# Designing a nanobody against a DUF1659 protein

The target is a DUF1659 domain-containing protein from Bacilli.

Target sequence: MANVDFKEAVVRLTYDAGLTQDGKMIKKAKTYRNVKQTATADQLSELTGILSSFSSFPIIAAEKIETGNIQN

Starting nanobody, numbered sequentially along the chain: QVQLVESGGGLVQTGDSLRLSCAASGRTEYIHALGWFRQAPGKERELVAAISVRSPITYYADFAKGRFTISRDNAKNMLYLRMSSLKPEDTAVYYCAAAVIIRYGDRPVIKSYWGQGTQVTVSS

Backbone model:
């Protein structure tokens, strides 16, 4: 029987870090690993708020990325 | 409106344990999150661990997981970082940080406050 085993969950926050000399937007992303598989949407929202609150850059996006191992 | 003072740093040997402390004063009732950051020479400041004030949520960086523990004492307005199994690569200035919610009517604004840092040096 095939299954997908949890491997990892991460949160990726993307920030607006200003402009280059040429006027192009600089996007900076930070990845926070070791997010619990069981984290609820409310818990992820709170974690995102906590982590972003220490940055001086405005947040553009917050993403949950989950990977799994496909097993037989 | 929040002041943070770190203590507990010092020179230790590889494998030692050390507990950092951070005393918070001022308008501490508006703190919504606390954290420890570190900065080694020539590197950017990086998150070590963070803790929510209102919920059981904690976060640890990869290098800290399993070796470091963040905790707080609400009655004393203290934040702690217990570090065990210290390695030379843990050498850095460690900073305490607080995220504070400032409300203007219906528009909350989040502001962070930082301590001056405490040096941790781990010799081989």
């Amino acid at each position: 029987m095939a299954n997908v085993d949890f491997k990892e969950a991460v949160v990726r926050l993307t920030y607006d870090a200003g402009l280059t000399q040429d006027g192009k937007m600089i996007k900076k992303a930070k990845t926070y690993r070791n997010v619990k598989q069981t984290a609820t949407a409310d818990q992820l929202s709170e974690l995102t708020g906590i982590l972003s609150s220490f940055s001086s850059f405005p947040i553009i996006a917050a993403e949950k990325i989950e990977t799994g191992n496909i097993q037989n | 409106q929040v002041q943070l003072v770190e203590s507990g740093g010092g020179l230790v040997q590889t494998g030692d344990s050390l507990r950092l402390s951070c005393a918070a004063s001022g308008r501490t009732e508006y703190i919504h999150a606390l954290g420890w950051f570190r900065q080694a020479p020539g590197k950017e400041r990086e998150l070590v661990a963070a803790i929510s004030v209102r919920s059981p949520i904690t976060y640890y960086a990869d290098f800290a997981k399993g070796r470091f523990t963040i905790s707080r004492d609400n009655a004393k307005n203290m934040l702690y970082l217990r570090m065990s199994s210290l390695k030379p690569e843990d050498t850095a200035v460690y900073y305490c940080a607080a995220a504070v919610i400032i409300r203007y009517g219906d528009r909350p604004v989040i502001k962070s406050y930082w301590g001056q840092g405490t040096q941790v040096t781990v010799s081989s």

All structures and binding outcomes here are computed predictions, not measurements.

## CDR2 and the edges of the interface

Is Ser55Tyr/Tyr59Arg/Ser112Asp predicted to bind more strongly or more weakly than the starting design, our first incumbent? In the binder's CDR2, Ser55 hydrogen-bonds to target Glu46, while Tyr59 lies against target Tyr32, Leu47 and Leu51 and hydrogen-bonds to the backbone of target Arg33. Ser112, in CDR3, only grazes target Ser53 and Phe54.

Far more weakly, with no reliable binding pose. Putting charges beside hydrophobic target residues may be costly, but the three substitutions cannot be judged separately.

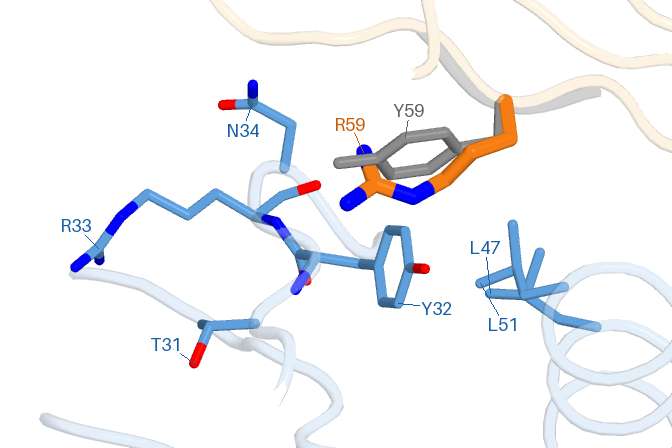
Tyr59Arg is overlaid on the incumbent's pose near target Tyr32, Arg33, Leu47 and Leu51, with the old side chain gray, the new one orange and target residues blue. Here and below, any dashes link polar atoms that lie close in one sampled model; a bond that most other predictions lack is treated as absent in the text.

Does Gly35Phe/Ser55Thr/Tyr59Arg raise, lower or preserve predicted binding? Gly35, in CDR1, just brushes target Phe54. Ser55 has its bond to target Glu46, and Tyr59 covers the target's Tyr32, Leu47 and Leu51.

It lowers it sharply, again leaving the pose uncertain. Tyr59Arg is common to both designs, which makes it a suspect, although a phenylalanine may also be too large for the space a glycine occupies.

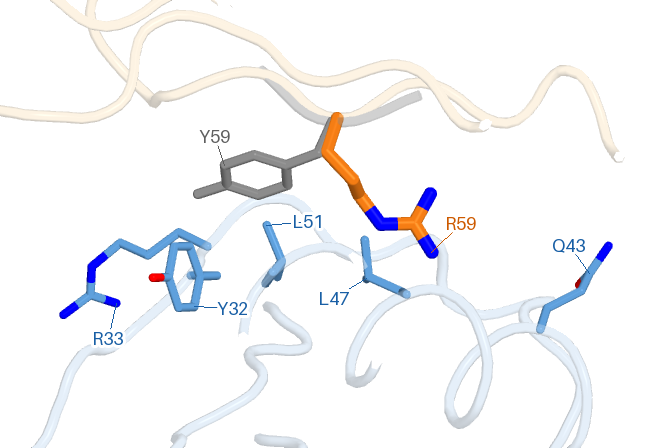
Tyr59Arg is overlaid on the incumbent's pose among target Tyr32, Arg33, Gln43, Leu47 and Leu51.

Would you class Ser112Leu alone as affinity-enhancing, affinity-reducing or neutral in the prediction? The serine sits at the very edge of contact with target Ser53 and Phe54.

Affinity-reducing, and plainly so. Leu112 does meet target Phe54, as does binder Ala50, and binder Ser52 presses closer to target Glu46. However, framework Leu47 of the binder leaves target Tyr32, and hydrogen bonds vanish from binder Tyr59 to target Arg33 and from binder Asp62 to target Asn34. The local gain may shift the binder at the expense of the opposite edge.

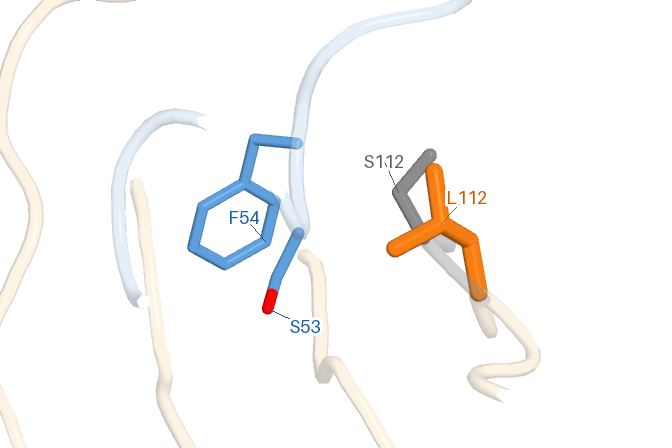
Ser112Leu is shown beside target Ser53 and Phe54.

## CDR1 and CDR2

Is Glu29Asp predicted to bind the target more strongly? Glu29 lies in CDR1 and has no consistent contact with the target.

No, it appears comparable, and the incumbent stays. Asp29 makes no lasting contact either. Shortening a side chain away from the interface while keeping its charge probably changes little that the target encounters.

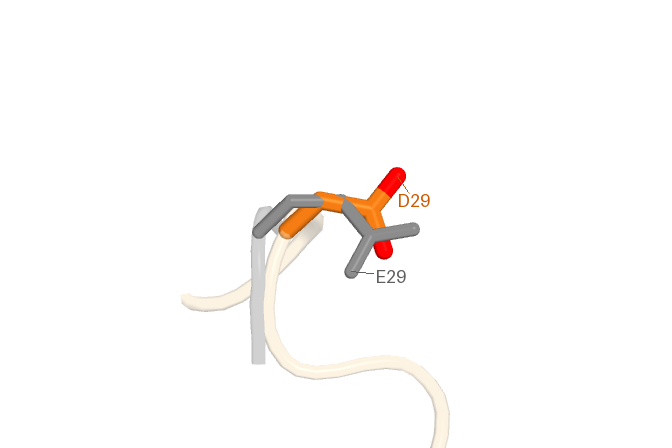
Glu29Asp is shown with no target residue close enough to draw.

Which direction does predicted binding move with Leu34Val/Ser52Glu/Tyr59Gln? Leu34, in CDR1, skims target Phe54. Ser52, in CDR2, hydrogen-bonds to target Glu46 and rests on Ile50, while Tyr59 spans the target's aromatic and leucine patch.

Steeply downward, with no dependable pose. Glu52 would bring a negative charge up to target Glu46, and Gln59 would give up the ring that covers the patch. Either could contribute.

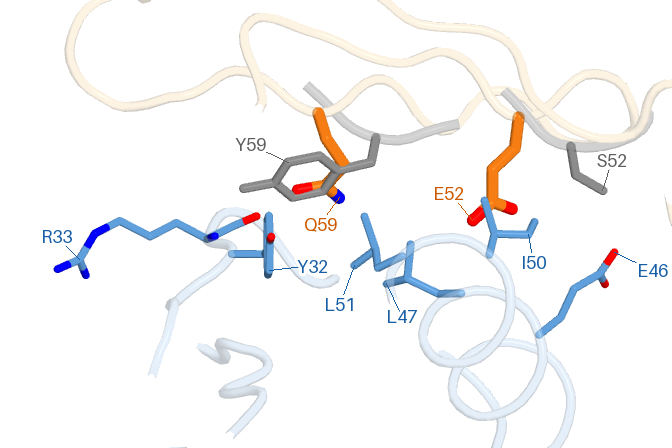
Tyr59Gln and Ser52Glu are shown with target Tyr32, Arg33, Glu46, Leu47, Ile50 and Leu51.

Is Ala33His/Ser52Phe/Tyr59Gln a stronger or weaker predicted binder than the incumbent? Ala33, in CDR1, nestles against Ile50 and Phe54 on the target's helix. Ser52 touches Glu46 and Ile50 of that helix, and Tyr59 reaches its Leu47 and Leu51.

Much weaker, and the complex cannot be placed with confidence. Two new rings may crowd target Ile50, but the loss of Tyr59 could also account for the result.

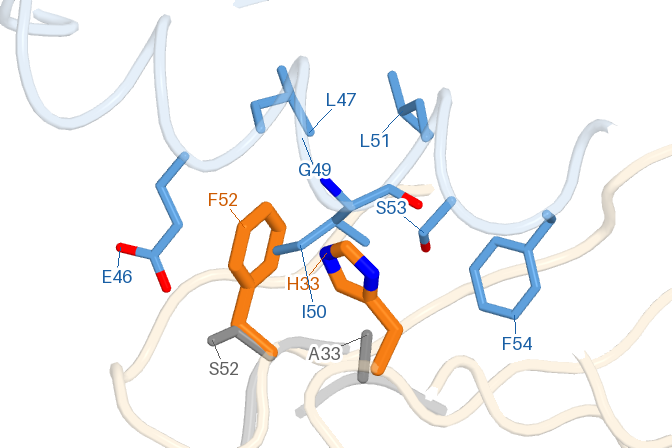
Ala33His and Ser52Phe are overlaid on the incumbent's pose near target Glu46, Ile50, Ser53 and Phe54.

## The loops around target Ser53

Does Val100Thr raise, lower or preserve predicted binding? Val100 is in CDR3 and makes no sustained contact with the target.

It clearly raises it, and this design becomes the incumbent. Thr100 does not engage the target either, but the binder's His32 gains a hydrogen bond to target Ser53. Exchanging a methyl group for a hydroxyl may help indirectly, by changing how the neighboring loops settle.

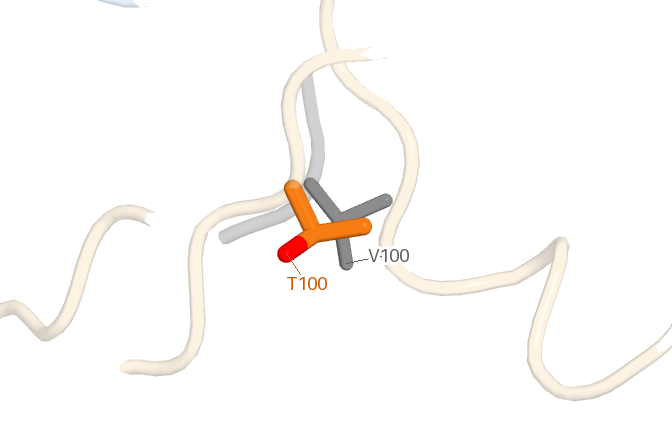
Val100Thr is shown with no target residue within drawing range.

Is His32Tyr/Ala99Thr/Ser112Leu predicted to be affinity-enhancing, affinity-reducing or neutral? In the incumbent, His32 of CDR1 touches target Ile50 and hydrogen-bonds to Ser53. In CDR3, Ala99 sits against target Ser53 and Phe54, and Ser112 now contacts Phe54.

Affinity-enhancing, by a clear margin, so all three substitutions carry forward. Binder Tyr32 lies across target Gly49, Ile50 and Ser53. Thr99 keeps the alanine's contacts and adds a hydrogen bond to Ser53, while Leu112 rests on Phe54. Elsewhere, binder Arg54 forms a salt bridge with target Glu46, and binder Ile57 reaches target Leu47.

A broader ring and a well-placed hydroxyl plausibly suit this stretch of helix, though neither is tested alone. Ser112Leu lowered predicted binding earlier, so here it is either helped by its new surroundings or outweighed by the other substitutions.

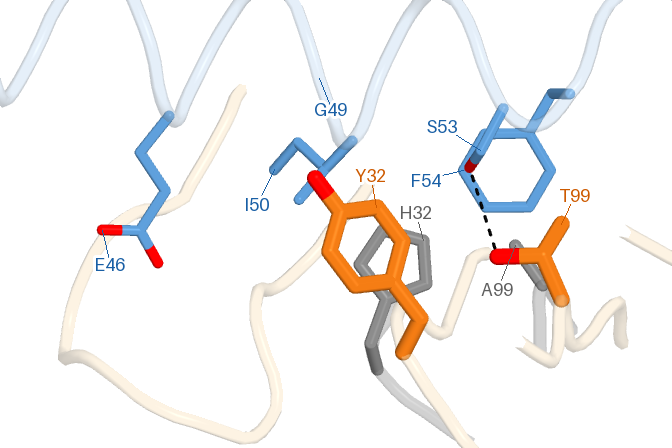
His32Tyr and Ala99Thr are shown against target Glu46, Gly49, Ile50, Ser53 and Phe54.

Is Tyr32Leu/Arg54Lys/Ile110Ser predicted to bind more strongly? The binder's Tyr32 covers target Gly49, Ile50 and Ser53, Arg54 in CDR2 pairs with target Glu46, and Ile110 in CDR3 leans on target Ser53.

No, it appears to bind far more weakly. None of the three replacements holds a stable contact. Lysine keeps the positive charge but not the salt bridge, and the smaller leucine and serine may fall short of the helix. Their shares of the loss are unknown.

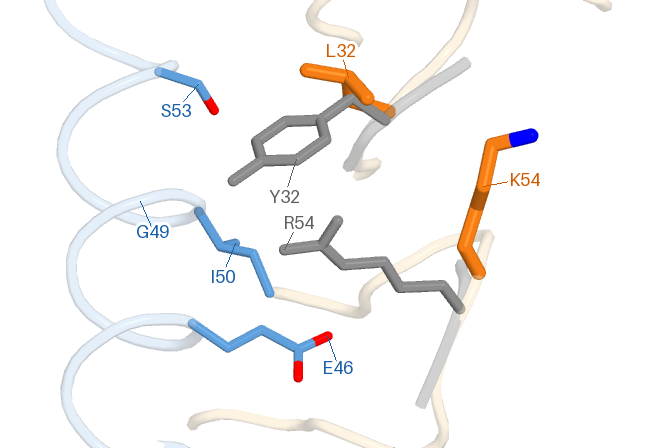
Tyr32Leu and Arg54Lys are shown with target Glu46, Gly49, Ile50 and Ser53.

## Loop positions on and off the helix

Which way does predicted binding move with Ile31Leu/Val53Trp/Asp106Gly? These binder positions lie in CDR1, CDR2 and CDR3, respectively, and none touches the target consistently.

Distinctly upward, making this the new incumbent with all three substitutions retained. The new residues also stay clear of the target, so contacts do not explain the gain. A change in loop shape or flexibility is possible.

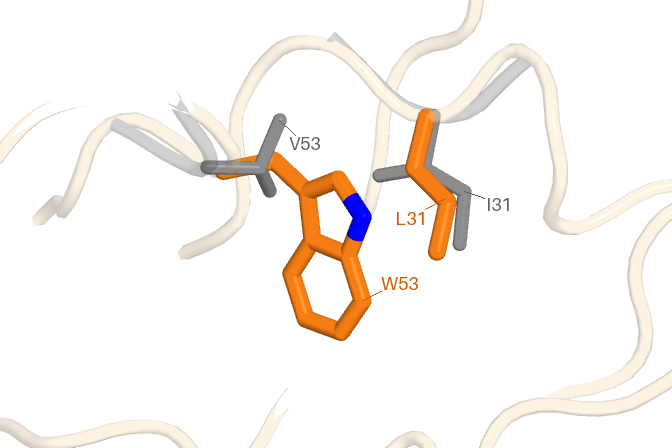
Ile31Leu and Val53Trp are shown with no target residue near enough to include.

Is Tyr32Ser/Ile57Trp/Thr99Pro expected to be a stronger or weaker binder than the incumbent? Binder Tyr32 lies over target Gly49, Ile50 and Ser53. Ile57, in CDR2, fits against target Gln43, Glu46 and Leu47, and Thr99 bonds to target Ser53 while touching Phe54.

Weaker by a wide margin, with no convincing pose. Serine removes the ring, proline removes the hydroxyl and constrains the backbone, and tryptophan adds considerable bulk. Any of these could disturb the fit along the helix.

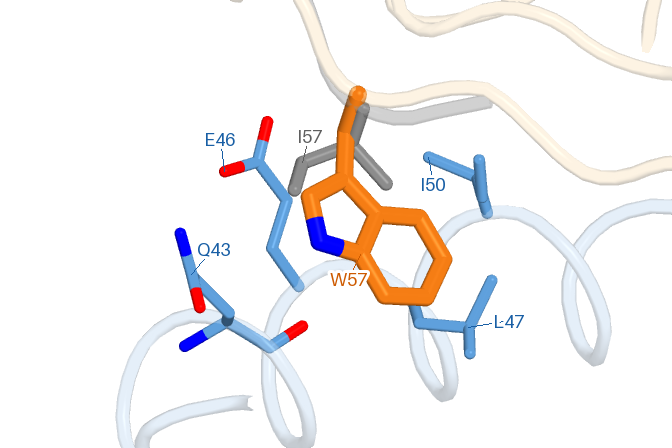
Ile57Trp is overlaid on the incumbent's pose beside target Gln43, Glu46, Leu47 and Ile50.

Does Ser55Gly raise, lower or preserve predicted binding? The hydroxyl of Ser55 hydrogen-bonds to target Glu46.

It preserves it, and the incumbent remains. Gly55 only grazes Glu46, while binder Ile57 takes up a contact with target Ile50 that binder Ser52 loses. The hydrogen bond seems dispensable, perhaps because water can satisfy the glutamate about as well.

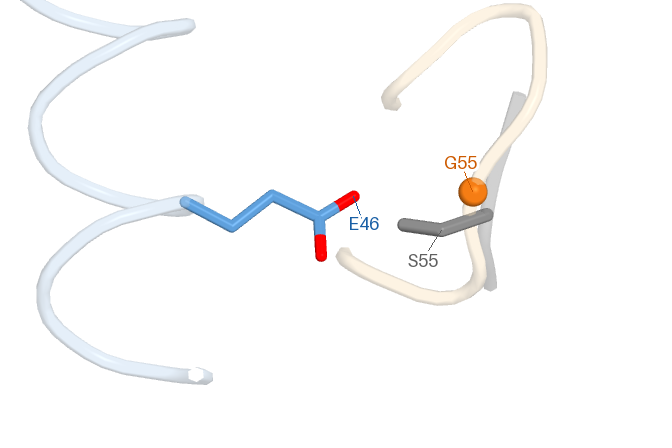
Ser55Gly is shown next to target Glu46.

How would you classify the predicted effect of Tyr30Leu/Ile57Leu/Leu112Ala: affinity-enhancing, affinity-reducing or neutral? Tyr30, in CDR1, has no regular target contact. Ile57 meets target Gln43, Glu46 and Leu47, and Leu112 meets target Phe54.

Neutral, so none of these carries forward. Leu30 stays out of contact, Leu57 trades target Gln43 for Ile50, and Ala112 scarcely reaches Ser53 and Phe54. Binder Tyr59 gains packing against target Arg33, and binder Ser52 slips off Ile50. Unless opposing effects cancel, position 57 accepts a similar aliphatic side chain and Leu112 is not essential.

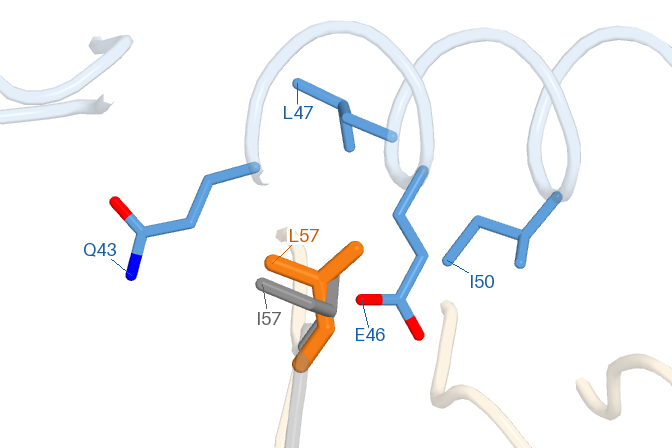
Ile57Leu is shown among target Gln43, Glu46, Leu47 and Ile50.

## The surfaces facing target Ile50, Leu51 and Phe54

Is Ser52Glu/Ala97Ile/Leu112Trp predicted to bind more strongly? Binder Ser52 bonds to target Glu46 and touches Ile50, while Ala97 and Leu112 in CDR3 both contact target Phe54.

No, it appears to bind much more weakly, and no trustworthy pose emerges. Glu52 may again repel target Glu46, and two enlarged side chains may leave too little room for Phe54.

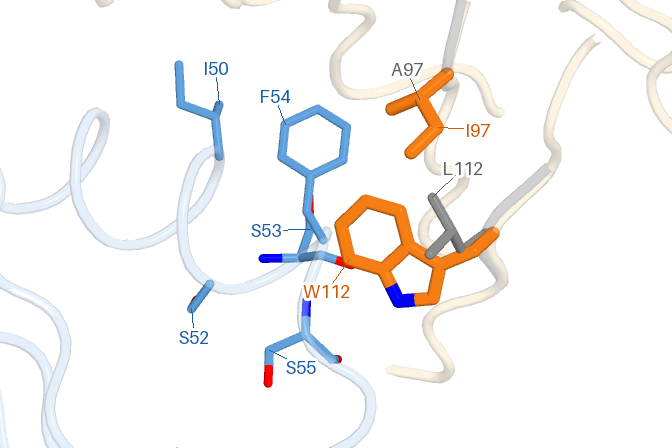
Leu112Trp and Ala97Ile are overlaid on the incumbent's pose near target Ile50, Ser53 and Phe54.

In which direction does Tyr32Val/Tyr59Met/Thr99His move predicted binding? Binder Tyr32 and Thr99 both meet target Ser53, the threonine through a hydrogen bond. Tyr59 contacts target Tyr32, Leu47, Leu51 and the Arg33 backbone.

Far downward, without a settled pose. Methionine is hydrophobic but lacks tyrosine's flat ring and hydroxyl, valine covers less surface, and histidine may be too bulky at position 99. The design does not distinguish among these explanations.

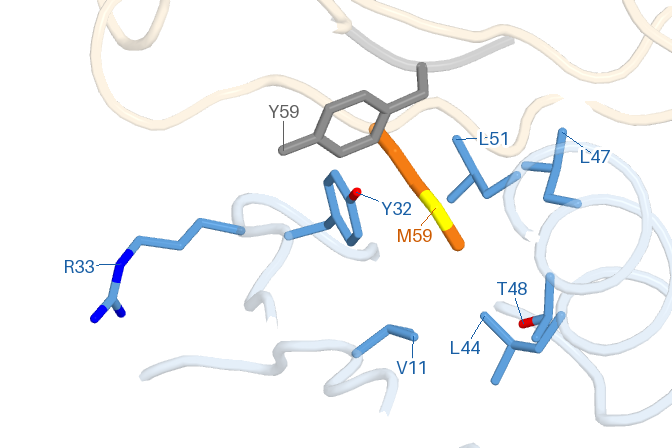
Tyr59Met is shown with target Tyr32, Arg33, Leu47 and Leu51.

Is Ser52His a stronger or weaker predicted binder than the incumbent? The serine hydrogen-bonds to target Glu46 and lies against Ile50.

Neither: it is about on par, and the incumbent stays. His52 keeps the Ile50 contact but loses the bond to Glu46, while binder Tyr32 gains a hydrogen bond to the backbone of target Gly49, possibly compensating. Position 52 can apparently hold a ring, so size alone is a doubtful explanation for the earlier losses involving it.

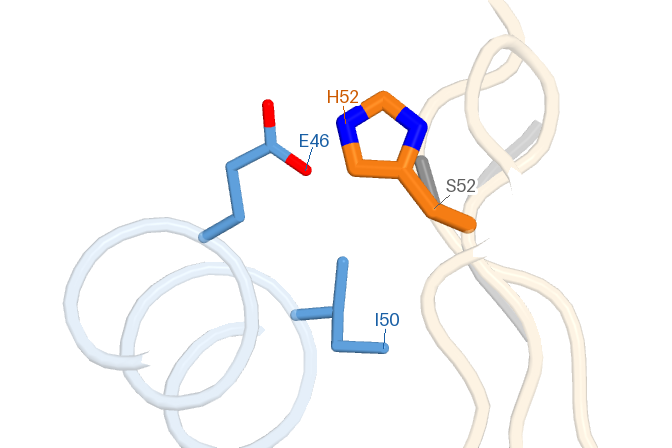
Ser52His is shown beside target Glu46 and Ile50.

## What the target wants from a binder

The best design carries Ile31Leu/His32Tyr/Val53Trp/Ala99Thr/Val100Thr/Asp106Gly/Ser112Leu. It is predicted to bind far better than the starting nanobody, with a confidently modelled interface.

Its sequence: QVQLVESGGGLVQTGDSLRLSCAASGRTEYLYALGWFRQAPGKERELVAAISWRSPITYYADFAKGRFTISRDNAKNMLYLRMSSLKPEDTAVYYCAATTIIRYGGRPVIKLYWGQGTQVTVSS

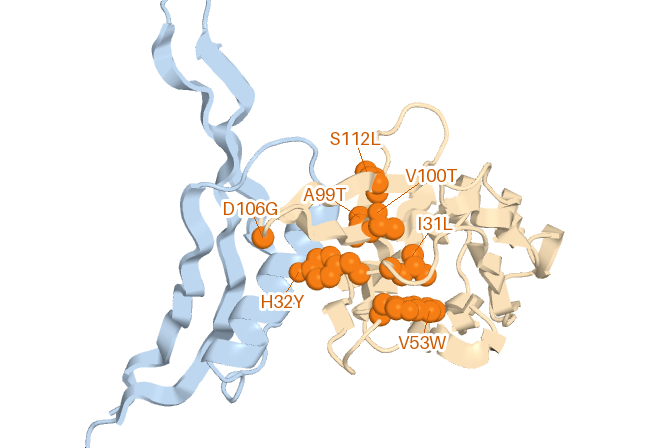
The final complex shows the target in pale blue and the binder in pale orange, with side chains that differ from the start as orange spheres.

The predictions favor a binder that covers the target's helix from Gln43 to Phe54. Around target Phe54, they favor small side chains at binder Ala33 and Ala97, alongside framework Phe37. Near target Ser53, they favor an aromatic ring at position 32, a compact hydrogen-bonding residue such as Thr99, and the hydrophobic Ile110. Isoleucine or leucine suits position 57 against target Leu47.

Binder Tyr59 links the helix to target Tyr32 and Arg33, supported by framework Asp62, which forms a salt bridge with Arg33, and Lys65, which touches target Asn34. Every design replacing Tyr59 or binder Tyr32 has far weaker predicted binding, although each also carries other substitutions.

The hydrogen bonds from binder Ser52 and Ser55 to target Glu46 each look expendable on their own, and the value of Leu112 is uncertain. Positions outside the interface deserve attention, since Val100Thr and the Ile31Leu/Val53Trp/Asp106Gly combination both improve predicted binding. On the evidence of combined substitutions, the predictions disfavor removing either contact tyrosine, placing a negative charge at position 52, or crowding target Phe54 with several large side chains.